The target is a bacterial SGNH/GDSL hydrolase family protein.

Target sequence: MAMLGASYTFGQGLNDSSTFPYILQDCSSRFSVSNFGFMGYSPQQIHQLVKHRDWEKVFPSDSGVVFYNFINHHVDRLRGDPFSWAWLHHAPEFVLDENLSIQNKGSFYSNRPLLVTLIRGITEIGWHRLAYMLYSFGARSRASLDANKVFAHVLLDIKMTFRRQLPDYSFYLVFMPGECNVELKVLCDELGVETIDFCQAIDLDLIGGRQEDGYHPNAKGSGALAALYCEILTNGSL

Starting minibinder sequence: MEFVAEAPRYGVRVYRLSDDRFLVVIRQRGRERRVEFTRTNYENLIISERQGRRENVGSLLKLHDPDFVLPPP

In silico complex, binder last:
């Protein structure tokens, strides 16, 4: 199995053994889980990571499952939100062409050099509200951009890349607890990207399953999340 | 090119080629392999190694070098 994602999948603030991809391996001796979660990754970087690799050499198993572990910040990173620029050094701007194919327009930086320089300067002096207003103006000039639609096509292209290289692997978009996105789920259903929805499966706050940052899972929350995957994998839901 | 980091447990030495290009030299079992990382991949390699995130270091290296063998804990 492979898990794709960012800080949730990486297990920010945890040891290896306390991450939910690691804990999932305890569910069955047949499970080997590779953690491809990397801090600050955007959908664009995950897409490029997948597209430019020989996965047959990475995964020797004849069959398996790929999970894309979704949080709503991935949509913001795809859109190039100002709060995401600290994480998105050289991140590509993706758009859809007339054939609904992903086009790489170069970095957000190279596409908006004056605006980005200004926003960085304003952000460095702590004027975050002004930086947000300037970004919102730039976003209106591209009002036809639908980040959820672009994301659904990014996920489809990831799925098809795995299908071409690893035909006996399944691919799922997994919504993390509290990370609901109904529009993205509908778009994925229309494109044939299968989804697993843990948005309401557990309340990480209620069970004390979040770190002190109020967001990332702690070891208890990671154990609960691993149990959700374990149930689906062992009870034949996949 | 400039030496910028190492991860001796994994047989890794890292050299900067440019702002967004890093040469990762992997030496295992008397063989040397060379792969190129982006800046984001380099930063994640270093963060993962410093935080003791063995599995993520292994995953990142395996993605760039399929012959990479994760050392035991």
């Amino acid at each position: 199995m492979a898990m794709l994602g960012a800080s949730y999948t990486f297990g920010q603030g945890l040891n290896d053994s306390s991450t939910f991809p690691y804990i999932l391996q305890d569910c069955s001796s047949r499970f080997s889980v590779s953690n491809f979660g990397f801090m600050g990754y955007s959908p664009q970087q995950i897409h490029q990571l997948v597209k430019h690799r020989d996965w047959e050499k990475v995964f020797p198993s004849d069959s398996g499952v790929v999970f894309y572990n979704f949080i709503n910040h991935h949509v913001d990173r795809l859109r190039g939100d100002p709060f995401s620029w600290a994480w998105l050094h050289h991140a590509p701007e993706f758009v859809l062409d007339e054939n609904l194919s992903i086009q790489n327009k170069g970095s957000f930086y190279s596409n908006r050099p004056l605006l980005v320089t200004l926003i960085r300067g304003i952000t460095e002096i702590g004027w975050h509200r002004l930086a947000y207003m300037l970004y919102s103006f730039g976003a209106r000039s591209r009002a036809s951009l639908d980040a959820n639609k672009v994301f659904a096509h990014v996920l489809l292209d990831i799925k098809m890349t795995f299908r071409r290289q690893l035909p006996d692997y399944s691919f799922y978009l997994v919504f993390m607890p509290g990370e609901c996105n109904v529009e993205l789920k509908v778009l994925c259903d229309e494109l044939g990207v299968e989804t697993i929805d843990f948005c309401q499966a557990i309340d990480l706050d209620l069970i004390g399953g979040r770190q002190e940052d109020g967001y990332h899972p702690n070891a208890k929350g990671s154990g609960a999340l691993a149990a959700l995957y374990c149930e689906i994998l062992t009870n034949g839901s996949l | 090119m400039e030496f910028v980091a190492e991860a001796p447990r994994y047989g890794v030495r890292v050299y900067r080629l440019s702002d967004d290009r890093f040469l990762v030299v992997i030496r295992q079992r008397g063989r040397e392999r060379r792969v190129e990382f982006t800046r984001t991949n380099y930063e994640n390699l270093i963060i993962s190694e410093r935080q003791g995130r063995r599995e993520n270091v292994g995953s990142l290296l395996k993605l760039h070098d399929p012959d990479f063998v994760l050392p035991p804990p």

All structures here are computed, and every effect on binding is a prediction rather than a measurement.

## Step 1: Ser59Arg

Binder Ser59, in helix 2, hydrogen-bonds to the backbone of target Asn35 and rests on Phe36. What does a swap to arginine do?

Result: Predicted affinity is about the same, and the starting design remains the running best. Arginine loses the bond but lies along target Ser34, Asn35 and Phe36, which may compensate.

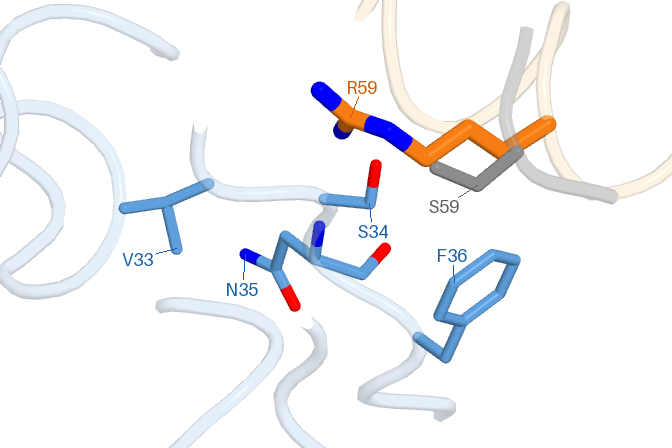
Ser59Arg, with the old side chain in gray, the new in orange, and target Ser34, Asn35 and Phe36 in blue. In every panel, a dashed line is a polar contact in that particular model; some don't hold up in repeat predictions, and the text doesn't count them.

## Step 2: Glu43Leu

Binder Glu43, in helix 1, only grazes target His89. How does leucine compare?

Result: Predicted affinity rises sharply, and the swap joins the running best. Leucine packs against target Trp87, and binder Arg39 gains a hydrogen bond to the backbone of target Ala86. A nonpolar side chain probably suits the tryptophan ring better than a charge.

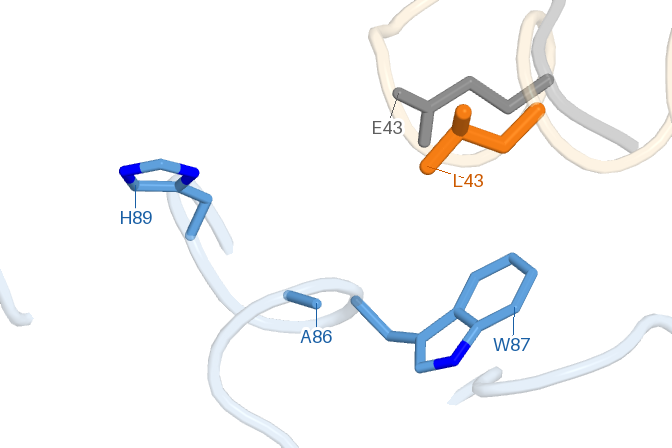
Glu43Leu beside target Ala86, Trp87 and His89.

## Step 3: Arg53Met

From a loop, binder Arg53 hydrogen-bonds to the backbones of target Phe10, Gly11 and Leu14, touches Phe10 and Asn15, and forms a salt bridge with Asp16. What happens with methionine?

Result: The design ranks far lower. Methionine keeps only the contact with target Phe10, suggesting that length cannot replace arginine's charge and hydrogen-bond donors.

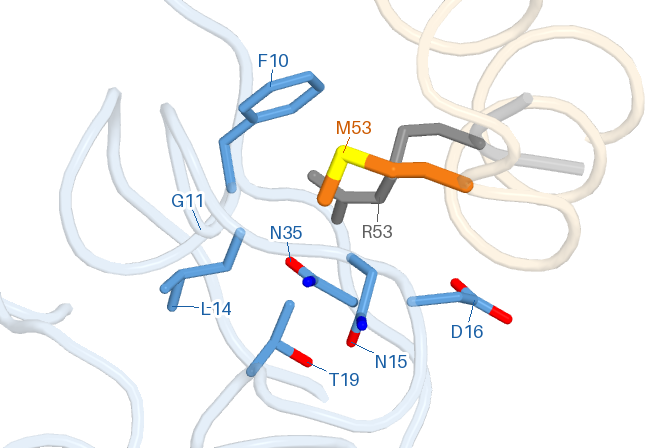
Arg53Met with target Phe10, Gly11, Leu14 and Asp16.

## Step 4: Asp19His

Binder loop residue Asp19 hydrogen-bonds to target His90. How does histidine fare here?

Result: It comes out behind in the prediction. Histidine merely brushes target His89, and the bonds to target His90 and Ala86 disappear. Fresh contacts, including one between binder Asp20 and target His89, apparently do not make up the loss.

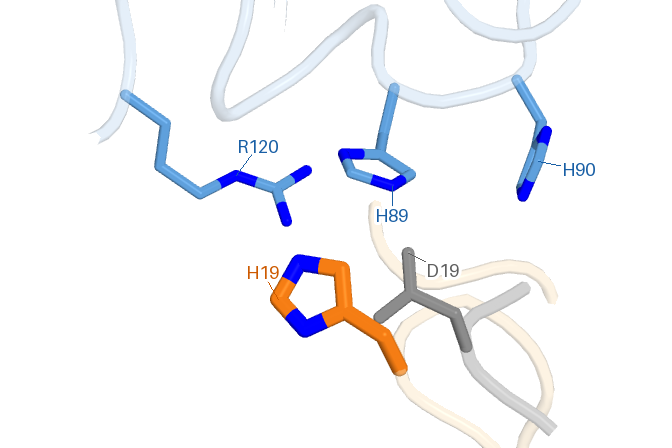
Asp19His near target His89 and His90.

## Step 5: Asp20Asn + Asn44Asp + Ile47Glu

Binder loop residue Asp20 touches target His90. In binder helix 1, Asn44 lies against target Phe38 and Met39, bonding to the latter's backbone, while Ile47 meets target Met39 and Trp87. What do these swaps do together?

Result: The design ranks far lower, and no reliable bound arrangement emerges. Two new negative charges facing a nonpolar patch are a plausible cause, though no swap is tested alone.

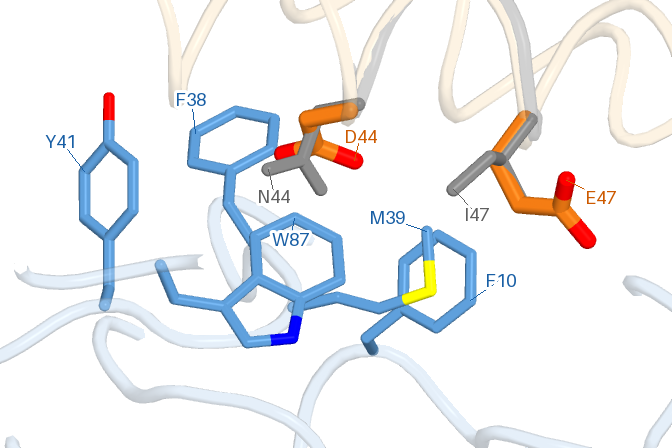
Asn44Asp + Ile47Glu, overlaid on the earlier pose, with target Phe38, Met39 and Trp87.

## Step 6: Ile26Val + Ser59Asn + Val69Asp

Binder Ile26, in a strand, and Val69, in a loop, have no consistent target contact. Binder Ser59 bonds to the backbone of target Asn35 and touches Phe36. Where does this combination rank?

Result: It ranks higher and becomes the running best. Asn59 keeps serine's contacts, binder Glu55 and Asn56 gain hydrogen bonds to target Asn35, and binder Ser48 reaches target Phe10. Helix 2 may sit more snugly, but no single swap can take the credit.

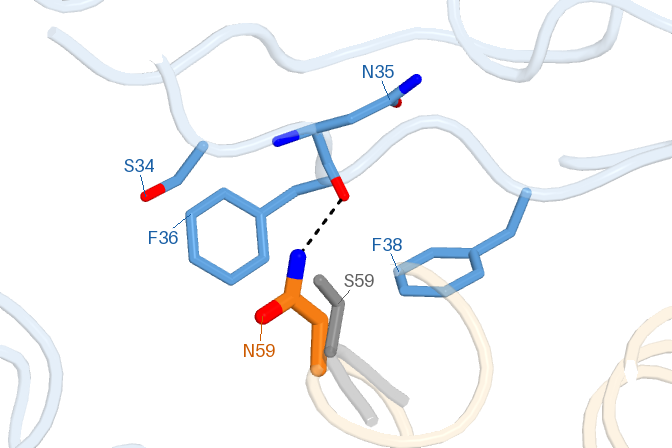
Ser59Asn beside target Asn35 and Phe36.

## Step 7: Arg54Leu + Leu63Ala + His64Phe

In helix 2, binder Arg54 grazes target Asp16, and binder Leu63 nestles among target Phe36, Phe38, Leu49, Trp55 and Val58. Binder Leu63 and His64 both touch and hydrogen-bond to target Arg53. What follows from swapping all three?

Result: Predicted affinity falls. Ala63 keeps its backbone bond but packs only against target Phe36. Phe64 lies against target Leu49 and Arg53 without bonding, and the Leu54 backbone bonds to target Asp16. An underfilled hydrophobic pocket is the likely cost.

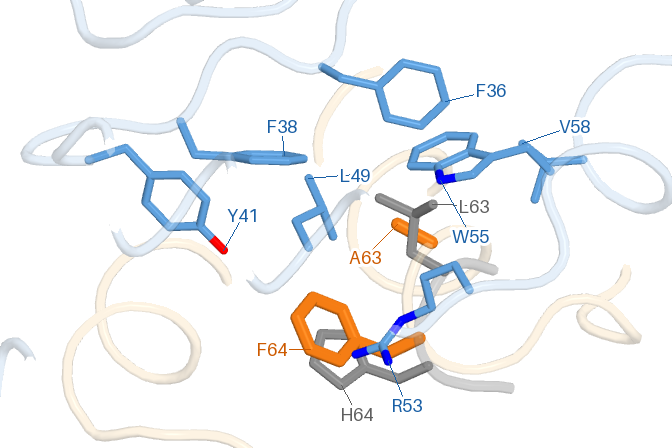
Leu63Ala + His64Phe among target Phe36, Phe38, Leu49 and Arg53.

## Step 8: Arg39Trp + Leu43Ile + Asn59Gly

Binder Arg39 bonds to the backbone of target Ala86, binder Leu43 rests on target Trp87, and binder Asn59 contacts target Asn35 and Phe36. How do these swaps across both helices turn out?

Result: The design comes out far behind in the prediction, without a dependable pose to explain why. Glycine and beta-branched isoleucine may weaken the helices, or tryptophan may crowd the interface.

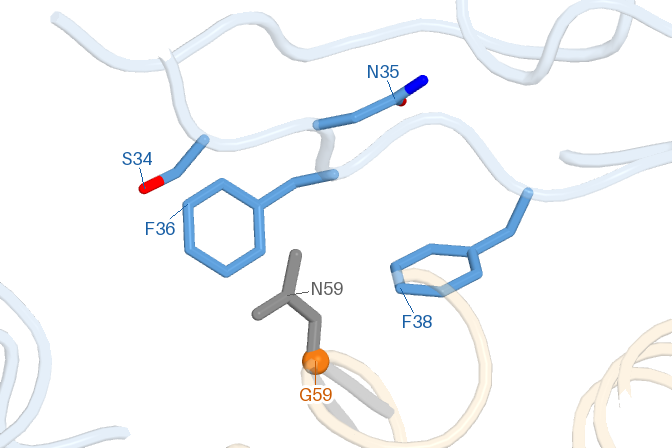
Asn59Gly, overlaid on the earlier pose, with target Asn35 and Phe36.

## Step 9: Leu43Asp + Leu63Glu + His64Gly

Binder Leu43 covers target Trp87, binder Leu63 fills the pocket by target Phe36, and binder His64 bonds to target Arg53. What is the effect of two acids and a glycine?

Result: The modelled interface deteriorates badly. Asp43 and Gly64 make no lasting contact, while Glu63 bonds to target Tyr41 and retains only Leu49 from the pocket. Putting charges against both nonpolar sites probably contributes.

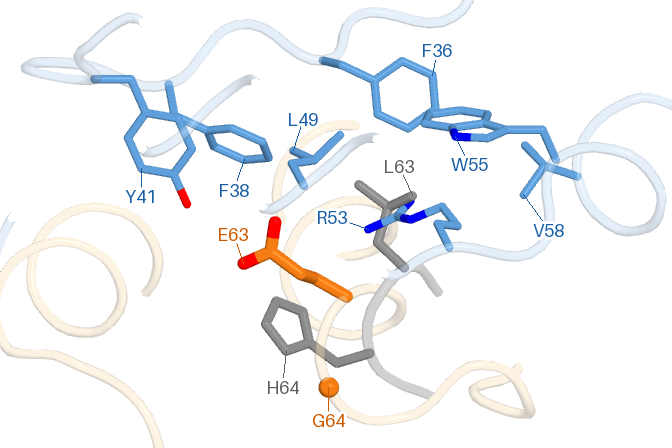
Leu63Glu + His64Gly with target Phe36, Tyr41, Leu49 and Arg53.

## Step 10: Arg39His

Binder Arg39, in helix 1, hydrogen-bonds to the backbone of target Ala86. What does histidine do in its place?

Result: Predicted affinity holds roughly level, and the swap is not kept. Histidine only skims target Ala86 and His89, so arginine's bond seems dispensable.

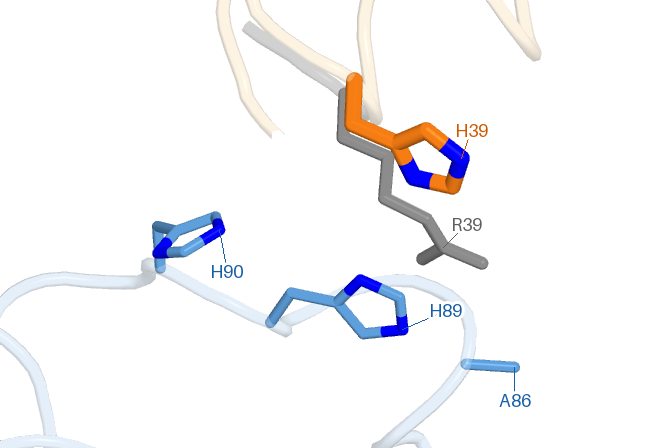
Arg39His near target Ala86, His89 and His90.

## Step 11: Asn56Gln

Binder Asn56, in helix 2, touches target Phe10 and hydrogen-bonds to the Asn35 side chain and the Asn35 and Gly37 backbones. What comes of lengthening it by one carbon?

Result: Predicted affinity is higher, and Gln56 enters the running best. It keeps the backbone bonds and the contact with target Phe10, and trades the side-chain bond for packing against target Asn35. Binder Glu55 also settles against target Asp16 and Tyr22. The extra reach may let the amide fit more comfortably.

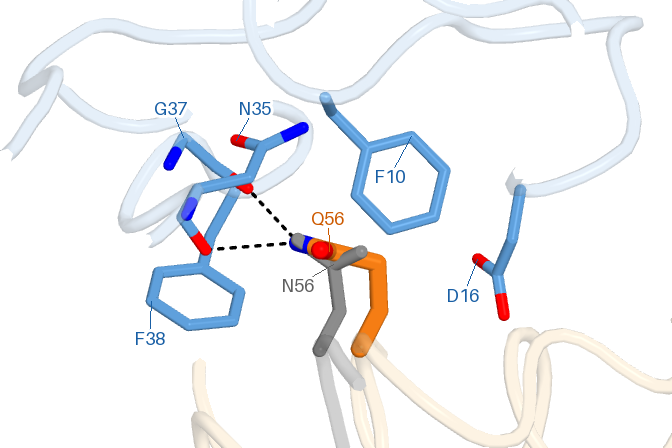
Asn56Gln with target Phe10, Asn35 and Gly37.

## Step 12: Gln56His

Binder Gln56 now lies against target Phe10 and Asn35 and bonds to the Asn35 and Gly37 backbones. How does a polar ring compare?

Result: Histidine ranks lower. It touches target Phe10 and Phe38 and still bonds to Gly37, but loses Asn35, probably because a rigid ring cannot bridge both backbone sites.

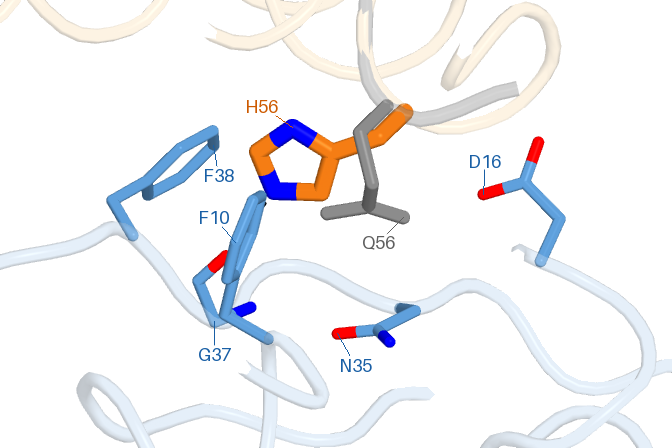
Gln56His beside target Phe10, Asn35, Gly37 and Phe38.

## Step 13: Gln51Leu + Glu55Val + Leu63Met

Binder Gln51, in helix 1, brushes target Phe10. Binder Glu55 touches target Tyr22 and the like-charged Asp16, bonding to the latter through its own backbone, and binder Leu63 occupies the pocket. What does this set of swaps do?

Result: Predicted affinity falls steeply. Met63 preserves leucine's contacts, but Leu51 has no regular partner and Val55 scarcely reaches target Asp16. Losing the Glu55 contacts may outweigh any relief of charge repulsion, although the swaps are not separated.

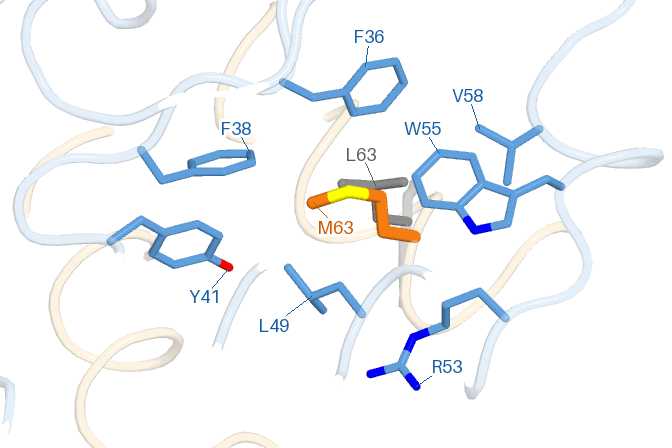
Leu63Met among target Phe36, Phe38, Leu49 and Trp55.

## Step 14: Gln56Phe

The amide of binder Gln56 links the backbones of target Asn35 and Gly37, next to Phe10. What happens with phenylalanine?

Result: Predicted affinity is much lower. The ring touches target Phe10, Asn35, Gly37 and Phe38 but makes neither hydrogen bond. Together with histidine's smaller drop, this suggests that those bonds matter more than added packing.

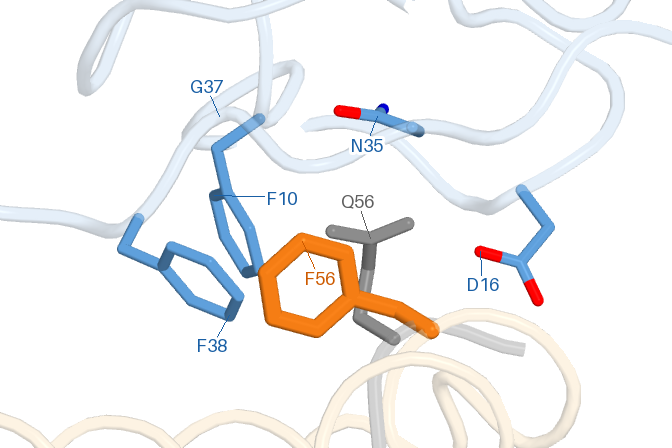
Gln56Phe with target Phe10, Asn35, Gly37 and Phe38.

## Step 15: Asn41Pro

Binder Asn41, early in helix 1, hydrogen-bonds to target Tyr41. How does proline fare?

Result: The modelled interface deteriorates. Proline hardly touches target Tyr41, binder His64 bonds to it instead, and the bonds to target Arg53 and Ala86 vanish. Proline cannot donate a hydrogen bond and may also nudge the helix.

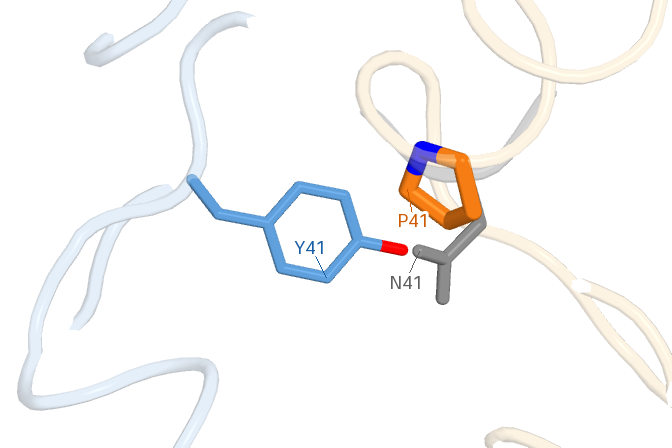
Asn41Pro beside target Tyr41.

## Step 16: Leu63Arg

Binder Leu63 sits among target Phe36, Phe38, Leu49 and Trp55, its backbone bonded to target Arg53. What does arginine do there?

Result: It comes out far behind in the prediction. Like glutamate earlier, it bonds to target Tyr41 and keeps only Leu49 from the pocket, which appears to disfavor either charge.

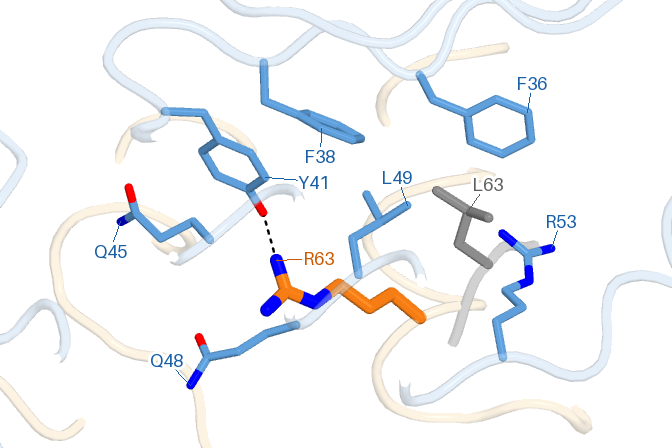
Leu63Arg with target Phe36, Phe38, Tyr41 and Leu49.

## Step 17: Arg53Asn

Binder Arg53 pairs with target Asp16 and bonds to the backbones of target Phe10, Gly11 and Leu14. How does a short polar side chain compare?

Result: Predicted affinity falls a long way. Asparagine makes only glancing contact with target Phe10, Leu14, Asn15 and Asp16. Since methionine also ranks far lower, the site seems to need reach, donors and positive charge together.

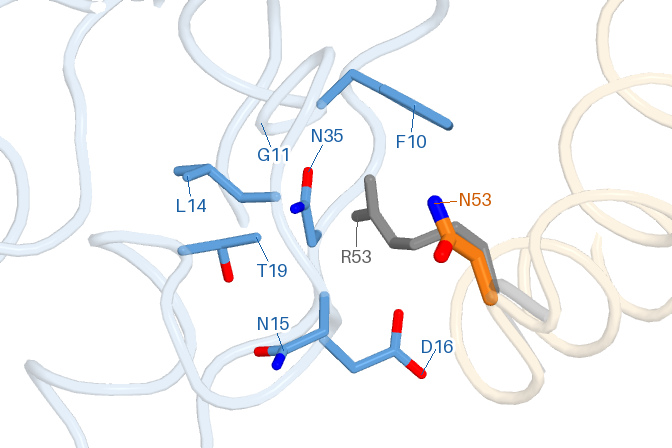
Arg53Asn near target Phe10, Leu14, Asn15 and Asp16.

## Step 18: Asp20Asn + Gln56Val + Asn59Asp

Binder Asp20 rests on target His90. Binder Gln56 and Asn59 both bond to the backbone of target Asn35, with Gln56 also holding target Gly37. Where do these swaps leave the design?

Result: It ranks far lower, and the binder shifts position. Asn20 grazes target Ala86, Val56 meets target Phe36 and Phe38, and Asp59 forms a salt bridge with target Arg53. The lost backbone bonds probably help to hold helix 2 in place.

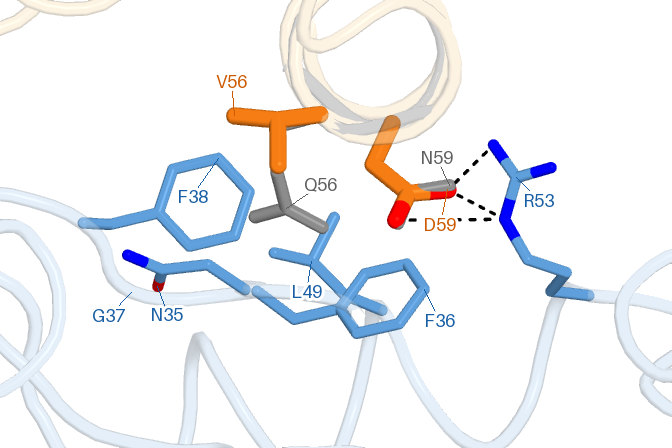
Gln56Val + Asn59Asp, with the old binder overlaid on the new pose, beside target Asn35, Phe36, Phe38 and Arg53.

## What the predictions favor

The best design overall comes from step 11. It carries Ile26Val + Glu43Leu + Asn56Gln + Ser59Asn + Val69Asp, has a confidently modelled interface and ranks far higher than the start.

Final sequence: MEFVAEAPRYGVRVYRLSDDRFLVVVRQRGRERRVEFTRTNYLNLIISERQGRREQVGNLLKLHDPDFDLPPP

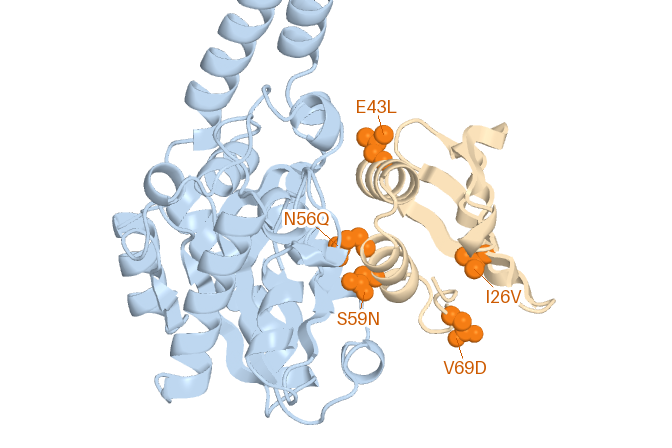
The final complex, with the target in pale blue, the binder in pale orange and side chains that differ from the start as orange spheres.

The predictions favor two nonpolar anchors on the binder: leucine at 43 against target Trp87, and leucine at 63 in the pocket of target Phe36, Phe38, Leu49 and Trp55. They also favor side chains that hydrogen-bond to the target's backbone, above all arginine at binder position 53, which also pairs with target Asp16, and an amide at 56, preferably glutamine, spanning target Asn35 and Gly37.

Binder Asp19 and Asn41 appear worth keeping, as do Asn44, Ile47, Glu55 and His64 on the weaker evidence of combined swaps. Binder position 39 tolerates histidine, and position 59 does about as well with arginine as with serine. The predictions argue against charges at the nonpolar anchors, rings at 56, proline at 41, and giving up the binder's arginine at 53.